The target is a CSD domain-containing protein.

Target sequence: MADSGTVKWYNATKRFGFITSDKGGEDLFVHTDEIKTNDRTLMEGQRVTFNITQGRKGQQASNVTVVG

Starting nanobody, numbered sequentially along its chain: EVQLVESGGGLVQPGGSLRLSCAASGRLSNYDLIAWYRQAPGKGRELVAGIVLGRFKIYADSVKGRFTISRDNAKNTLYLQMNSLRPEDTAVYYCVASNDLSFLIEDEVNEDYFYWGQGTLVTVSS

Structure prediction before any mutation:
Amino acid sequence: MADSGTVKWYNATKRFGFITSDKGGEDLFVHTDEIKTNDRTLMEGQRVTFNITQGRKGQQASNVTVVG
Amino acid sequence: EVQLVESGGGLVQPGGSLRLSCAASGRLSNYDLIAWYRQAPGKGRELVAGIVLGRFKIYADSVKGRFTISRDNAKNTLYLQMNSLRPEDTAVYYCVASNDLSFLIEDEVNEDYFYWGQGTLVTVSS
């Protein structure tokens, strides 16, 4: 059910980022509010798990959790 | 300031294809967002597809898998390949450039910061 991938880019000031799924396809938008870490911050290269949901601007990553 | 001129619209039957082009007076690579928006009769403007930060493509759910955004840096031109067209795709399509990415995270956006083309009409009908 959950997907896995790698943080491709994230900017806390802009409050969004993009995740590359292990299954390929287009990079997935992630809003800061969907980042389930204490500081709602991701770092480029971090491994994550997430769900794919439908948003107003297309498919997005939700419930994003850092692995390890 | 950039001027944007769209072309390629027209009348097409359902299931058909069109390719929209947008020529720009300034370098499109100078903008954090280059995108296609559309406005159907009696409706608000909505994002169709965009290239964010020169590298990330985004698509509205209604067009994903059917439309492809691309650009040609040598020609300074943005494209929208529209396949499997449906009547609900009928709209005026606008080429857009902006350095304001707040539309990705907020429901209300000050569109005064966007540069807009004049629009090209796409009609999908039998």
């Amino acid at each position: 059910m959950a997907d896995s991938g790698t943080v491709k880019w994230y900017n806390a000031t802009k409050r969004f980022g993009f995740i590359t799924s292990d299954k390929g396809g287009e990079d997935l938008f992630v809003h800061t509010d969907e980042i389930k870490t204490n500081d709602r911050t991701l770092m480029e290269g971090q491994r994550v798990t997430f769900n794919i949901t439908q948003g107003r601007k297309g498919q997005q990553a939700s419930n994003v959790t850092v692995v390890g | 300031e950039v001027q944007l001129v769209e072309s390629g619209g027209g009348l097409v039957q359902p299931g058909g294809s069109l390719r929209l082009s947008c020529a720009a007076s300034g370098r499109l690579s100078n903008y954090d967002l280059i995108a296609w928006y559309r406005q159907a009769p009696g409706k608000g403007r909505e994002l169709v597809a965009g290239i964010v930060l020169g590298r990330f493509k985004i698509y509205a759910d209604s067009v994903k898998g059917r439309f492809t955004i691309s650009r040609d840096n040598a020609k300074n031109t943005l494209y929208l390949q529209m396949n499997s067209l449906r009547p609900e795709d009928t709209a005026v399509y606008y080429c857009v450039a902006s350095n304001d990415l707040s539309f990705l995270i907020e429901d209300e956006v000050n569109e005064d910061y966007f540069y807009w083309g004049q629009g090209t009409l796409v009609t999908v009908s039998s």

All structures and outcomes here are computed predictions, not measurements.

What happens when the binder takes F103D and L104Y in CDR3?

Prediction: Affinity is predicted to be lower, and the starting design remains the parent. Binder F103 rests against target K57, and binder L104 against target F16 and F29. The variant cannot be placed reliably, so lost hydrophobic packing is only a possible explanation.

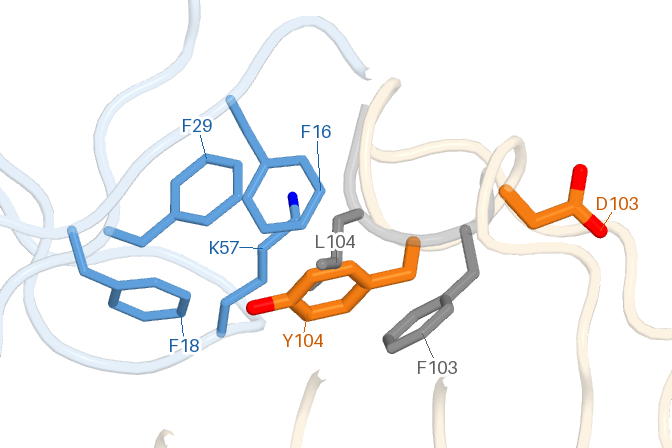
F103D and L104Y near target F16, F18, F29 and K57, with old side chains gray, new ones orange and target residues blue. Here and below, any dashes link polar atoms that lie close in one sampled model; only those that persist from model to model count as bonds in the text.

What do D32E in CDR1 and Y59R in CDR2 do together?

Prediction: The modelled interaction gets stronger, and both mutations enter the parent. Binder D32 has no stable partner, whereas the longer E32 forms a salt bridge with target K14. Binder R59 replaces tyrosine packing against target E26 with a salt bridge and adds a main-chain hydrogen bond to target G58. Complementary charges probably help, though neither mutation is tested alone.

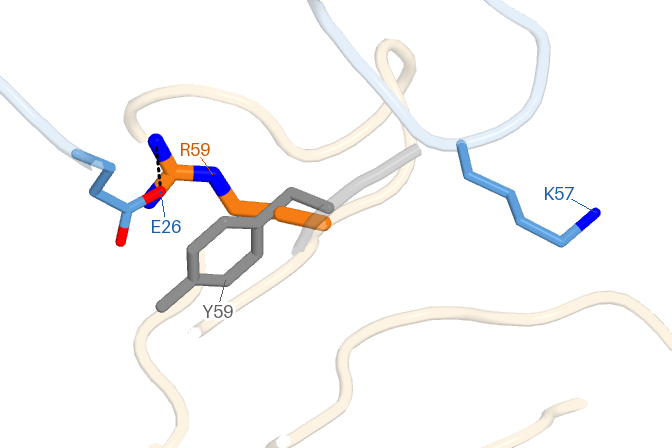
Y59R beside target E26 and K57.

How does F56M in CDR2 fare?

Prediction: This variant is expected to be a weaker binder and is dropped. Binder F56 touches target K8, W9, F18 and D27; methionine keeps only W9 and F18. A broad ring seems to cover this strand surface better, and a new salt bridge from binder R55 to target E44 does not compensate.

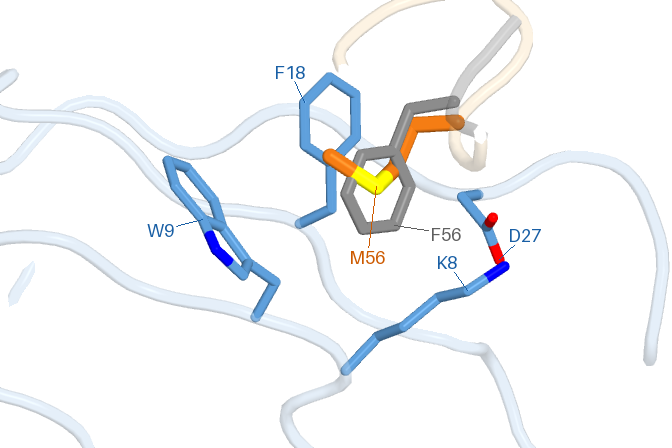
F56M with target K8, W9, F18 and D27.

What follows from I105V in CDR3?

Prediction: The predicted effect is positive, so V105 is carried forward. Both side chains lie against target R15, F16 and H31. Valine, one carbon smaller, may fit more easily, but the unchanged contacts do not explain the gain.

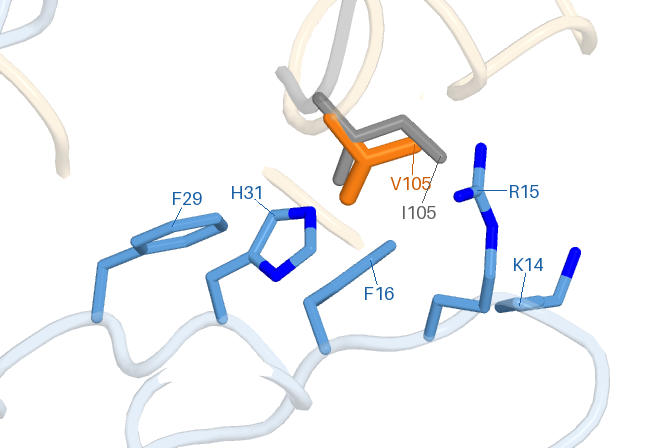
I105V among target K14, R15, F16, F29 and H31.

What does the neighbouring mutation L104W do?

Prediction: It is predicted to be advantageous and joins the parent. Leucine contacts target F16 and F29; tryptophan contacts F29 and K57, with a backbone hydrogen bond to the latter. Its large ring plausibly suits both an aromatic neighbour and lysine's hydrocarbon stem.

Nearby, binder V105 gains a backbone hydrogen bond to target K57 and yields target H31 to binder E106, which packs and hydrogen-bonds there. Binder F103 loses its packing against target K57, and binder D107 its salt bridge with target R56.

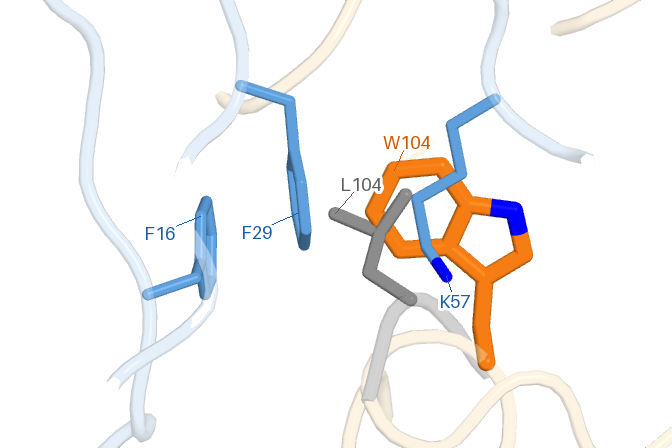
L104W with target F16, F29 and K57.

How does the binder respond to R55W in CDR2 with V105Q in CDR3?

Prediction: Predicted affinity is much lower; the parent stays. Binder R55 only grazes target K8 and W9, while binder V105 sits against target R15 and F16. Polar glutamine may suit that spot poorly, but there is no dependable model of this complex, and tryptophan could also be responsible.

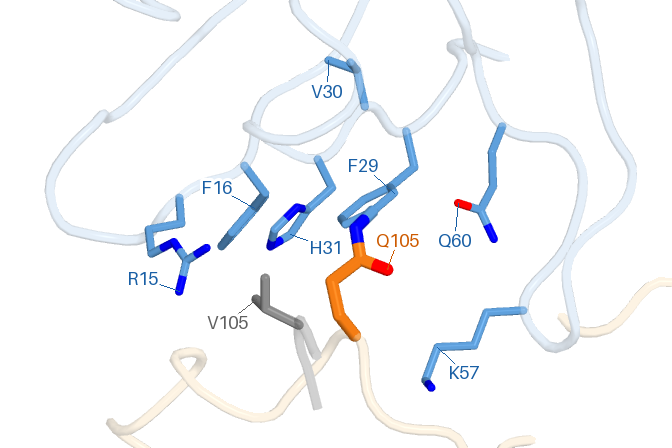
V105Q near target R15, F16, F29, V30, H31, K57 and Q60.

What is the effect of V105D and D107Q in CDR3?

Prediction: The pair is predicted to be very damaging and is discarded. Binder D105 contacts target F29 and H31 instead of R15 and F16, without the backbone bond to target K57. Binder Q107 gives up packing against target R56 and the parent's salt bridge with target K57, and binder E106 stops packing against target H31. Placing a charge beside aromatic rings while removing a paired one is probably costly.

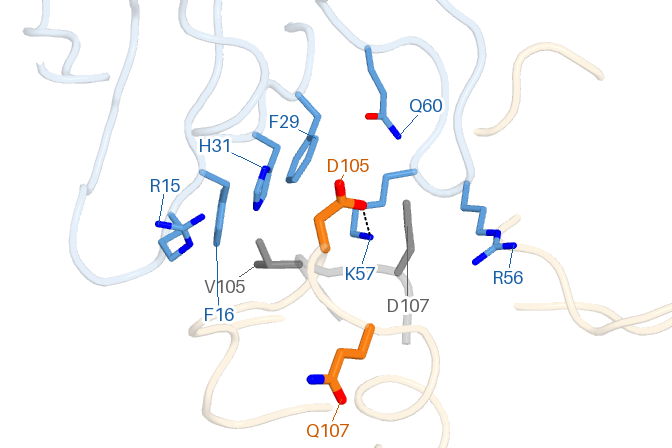
V105D and D107Q with target R15, F16, F29, H31, R56, K57 and Q60.

What if CDR2 carries L53N and I58L?

Prediction: A far weaker binder is expected, so neither is kept. In the parent, L53 meets target W9 and F16, and I58 meets target F18. Added polarity or altered branching could disturb this aromatic patch, although the variant's placement is too uncertain to tell.

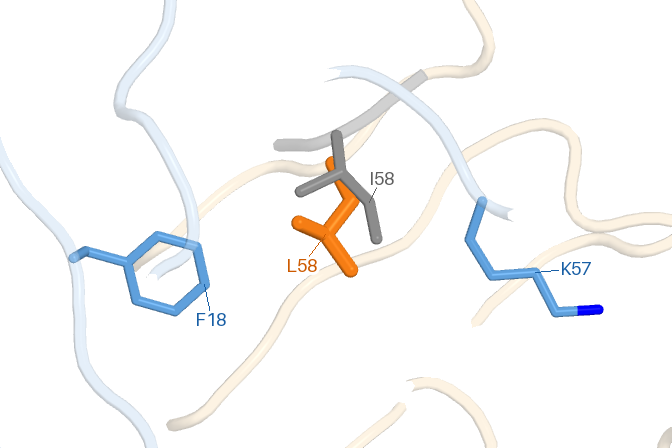
I58L beside target F18 and K57.

What comes of the charge reversal R55D in CDR2?

Prediction: The modelled interaction gets weaker, and arginine stays. An acid might seem a natural partner for target K8, but binder D55 makes no lasting contact. Binder F56 also loses target D27, suggesting an indirect cost.

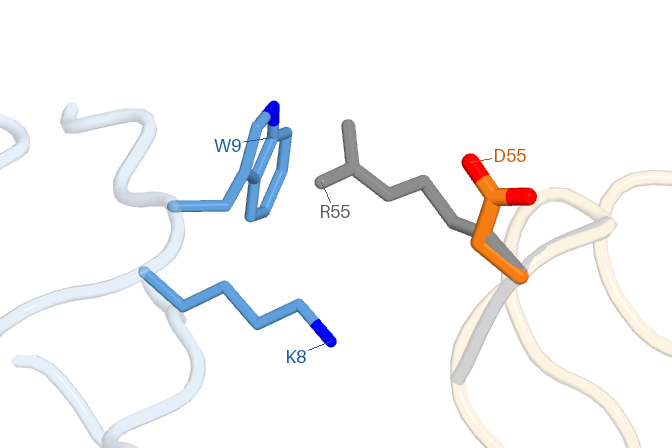
R55D near target K8 and W9.

How do F56L in CDR2 and L101I in CDR3 compare with the parent?

Prediction: Their predicted effect is strongly negative, and both are dropped. Binder L56 retains target F18 and D27 but loses K8 and W9, while binder I101 still touches target F16. Elsewhere, binder L53 gains target K14 and binder L47 loses target K57. The missing ring is a likely cause, consistent with F56M, though L101I may contribute.

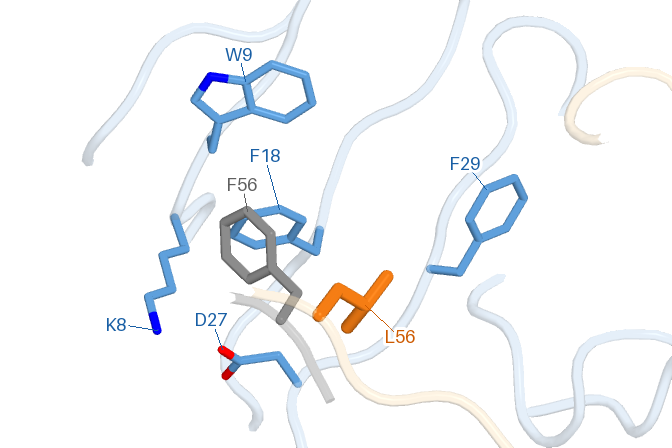
F56L with target K8, W9, F18, D27 and F29.

What does W104M do in CDR3?

Prediction: Predicted affinity is far lower, so tryptophan remains. Methionine lies against target F16 and F29, as leucine does in the starting design. Some earlier contacts return, while hydrogen bonds from binder 104 and 105 to target K57, and from binder E106 to target H31, disappear. Tryptophan thus appears to organize the surrounding loop.

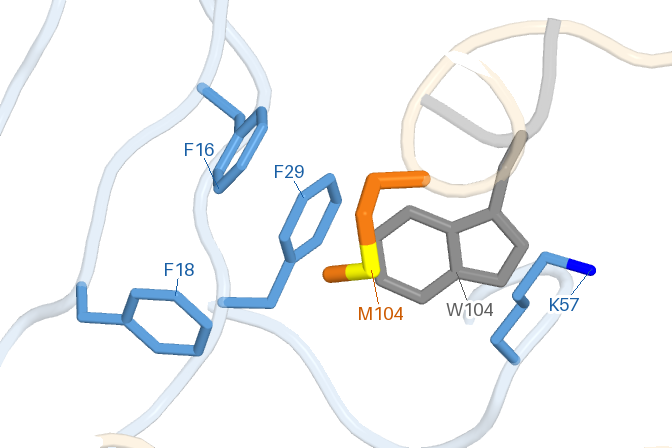
W104M among target F16, F18, F29 and K57.

What results from R59G in CDR2 with W104Y in CDR3?

Prediction: The modelled interaction gets much weaker, leaving the parent in place. Binder G59 has a backbone hydrogen bond to target E26 instead of the salt bridge. Binder Y104 touches target F16 and F29 but loses K57. New hydrogen bonds, including binder K57 to target D27 and binder D61 to target Q54 and Q59, suggest a shifted fit that fails to offset these losses.

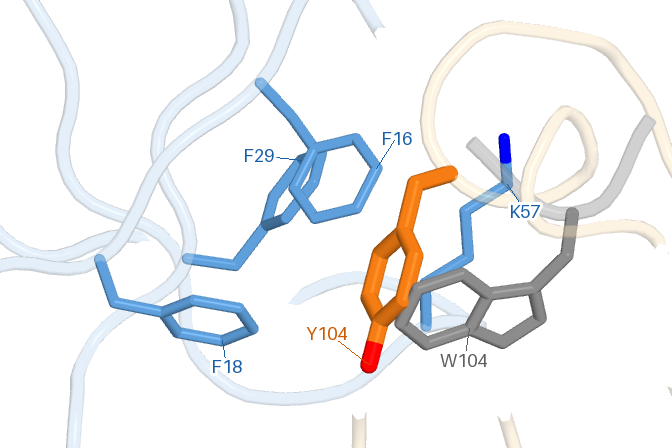
W104Y with target F16, F18, F29 and K57, the old binder overlaid on the new pose.

How does CDR2 respond to F56V and I58T?

Prediction: This variant is expected to be a much weaker binder and is set aside. Both parent residues contact target F18, with binder F56 also spanning target K8, W9 and D27. Smaller side chains may leave that surface uncovered, but no reliable structure supports this inference.

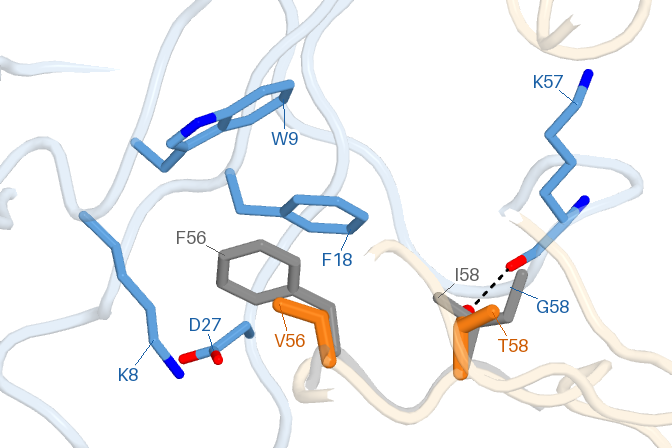
F56V and I58T near target K8, W9, F18, D27, K57 and G58.

What happens with L53I in CDR2 and V105E in CDR3?

Prediction: The combination is predicted to be severely damaging and is not kept. Binder I53 holds target W9 but loses F16, and binder E105 has no stable partner. Binder W104 loses its hydrogen bond to target K57, and binder E106 its bonds to target R15 and H31. As with V105D, charge at a packing position is a plausible cause.

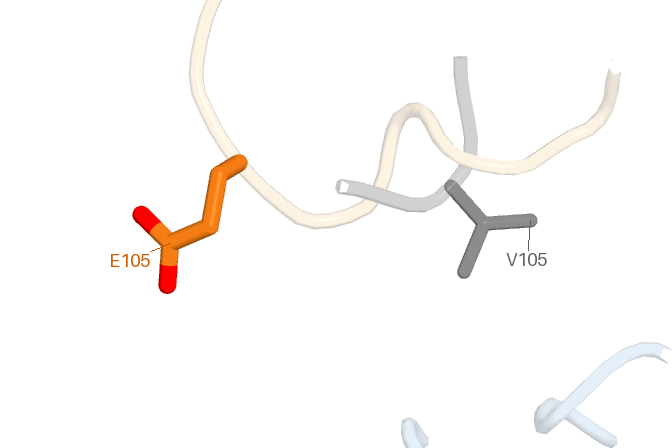
V105E, with the old binder overlaid on the new pose and no target residue near enough to draw.

What about F56M in CDR2 together with V105L in CDR3?

Prediction: The predicted effect is sharply negative, and the parent stands. The variant has no trustworthy placement to explain this. F56M alone is unfavourable in an earlier parent, and leucine may fit less well than valine against target R15 and F16.

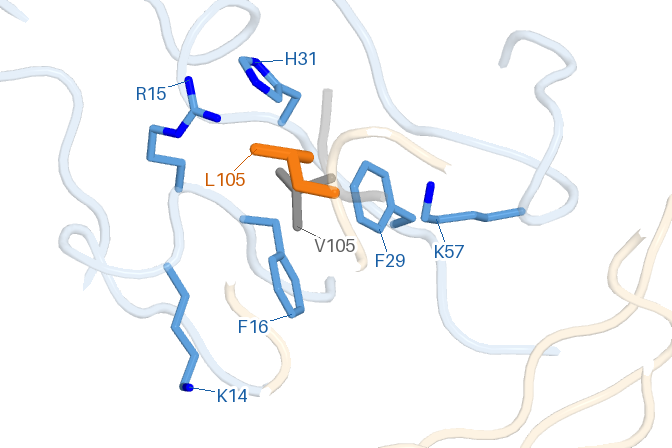
V105L among target K14, R15, F16, F29, H31 and K57.

How does L53I fare alone?

Prediction: It is predicted to be tolerated, with essentially no change, and the parent is retained. Isoleucine keeps target W9 and loses F16, which binder W104 now touches, perhaps compensating. This points to V105E as the main liability in the earlier pair.

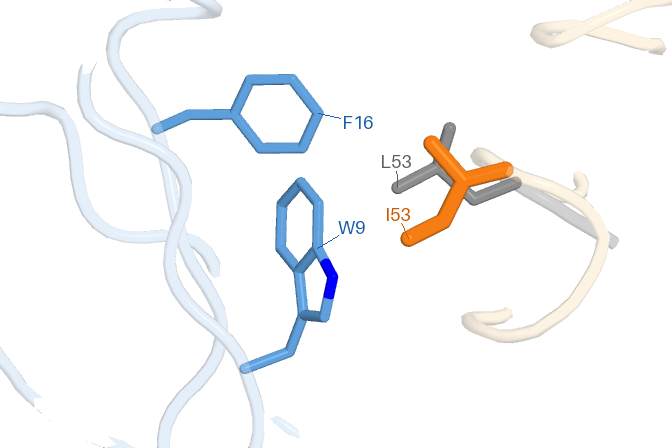
L53I beside target W9 and F16.

The best design carries D32E, Y59R, L104W and I105V, and its predicted affinity is far higher than the starting nanobody's.

Final sequence: EVQLVESGGGLVQPGGSLRLSCAASGRLSNYELIAWYRQAPGKGRELVAGIVLGRFKIRADSVKGRFTISRDNAKNTLYLQMNSLRPEDTAVYYCVASNDLSFWVEDEVNEDYFYWGQGTLVTVSS

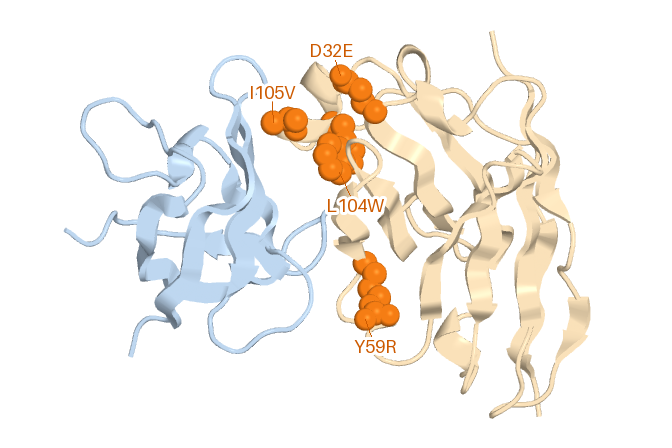
The final complex, with the target pale blue, the binder pale orange and side chains that differ from the start as orange spheres.

The predictions favor hydrophobic cover over target W9, F16, F18 and F29. On the binder, that means phenylalanine at 56, tryptophan at 104 and a compact valine at 105, with the backbones of the last two bonded to target K57. Aliphatic residues at 52, 53, 58 and 101 complete the patch, and 53 accepts leucine or isoleucine.

Around it, they favor complementary charges: binder E32, R59, E106 and D107 pair with target K14, E26, R15 and K57, respectively. They disfavor removing the ring at binder 56, replacing tryptophan at 104 with smaller residues, and aspartate at 55. Polar, acidic or larger side chains at 105 also look best avoided, although most of that evidence comes from paired mutations.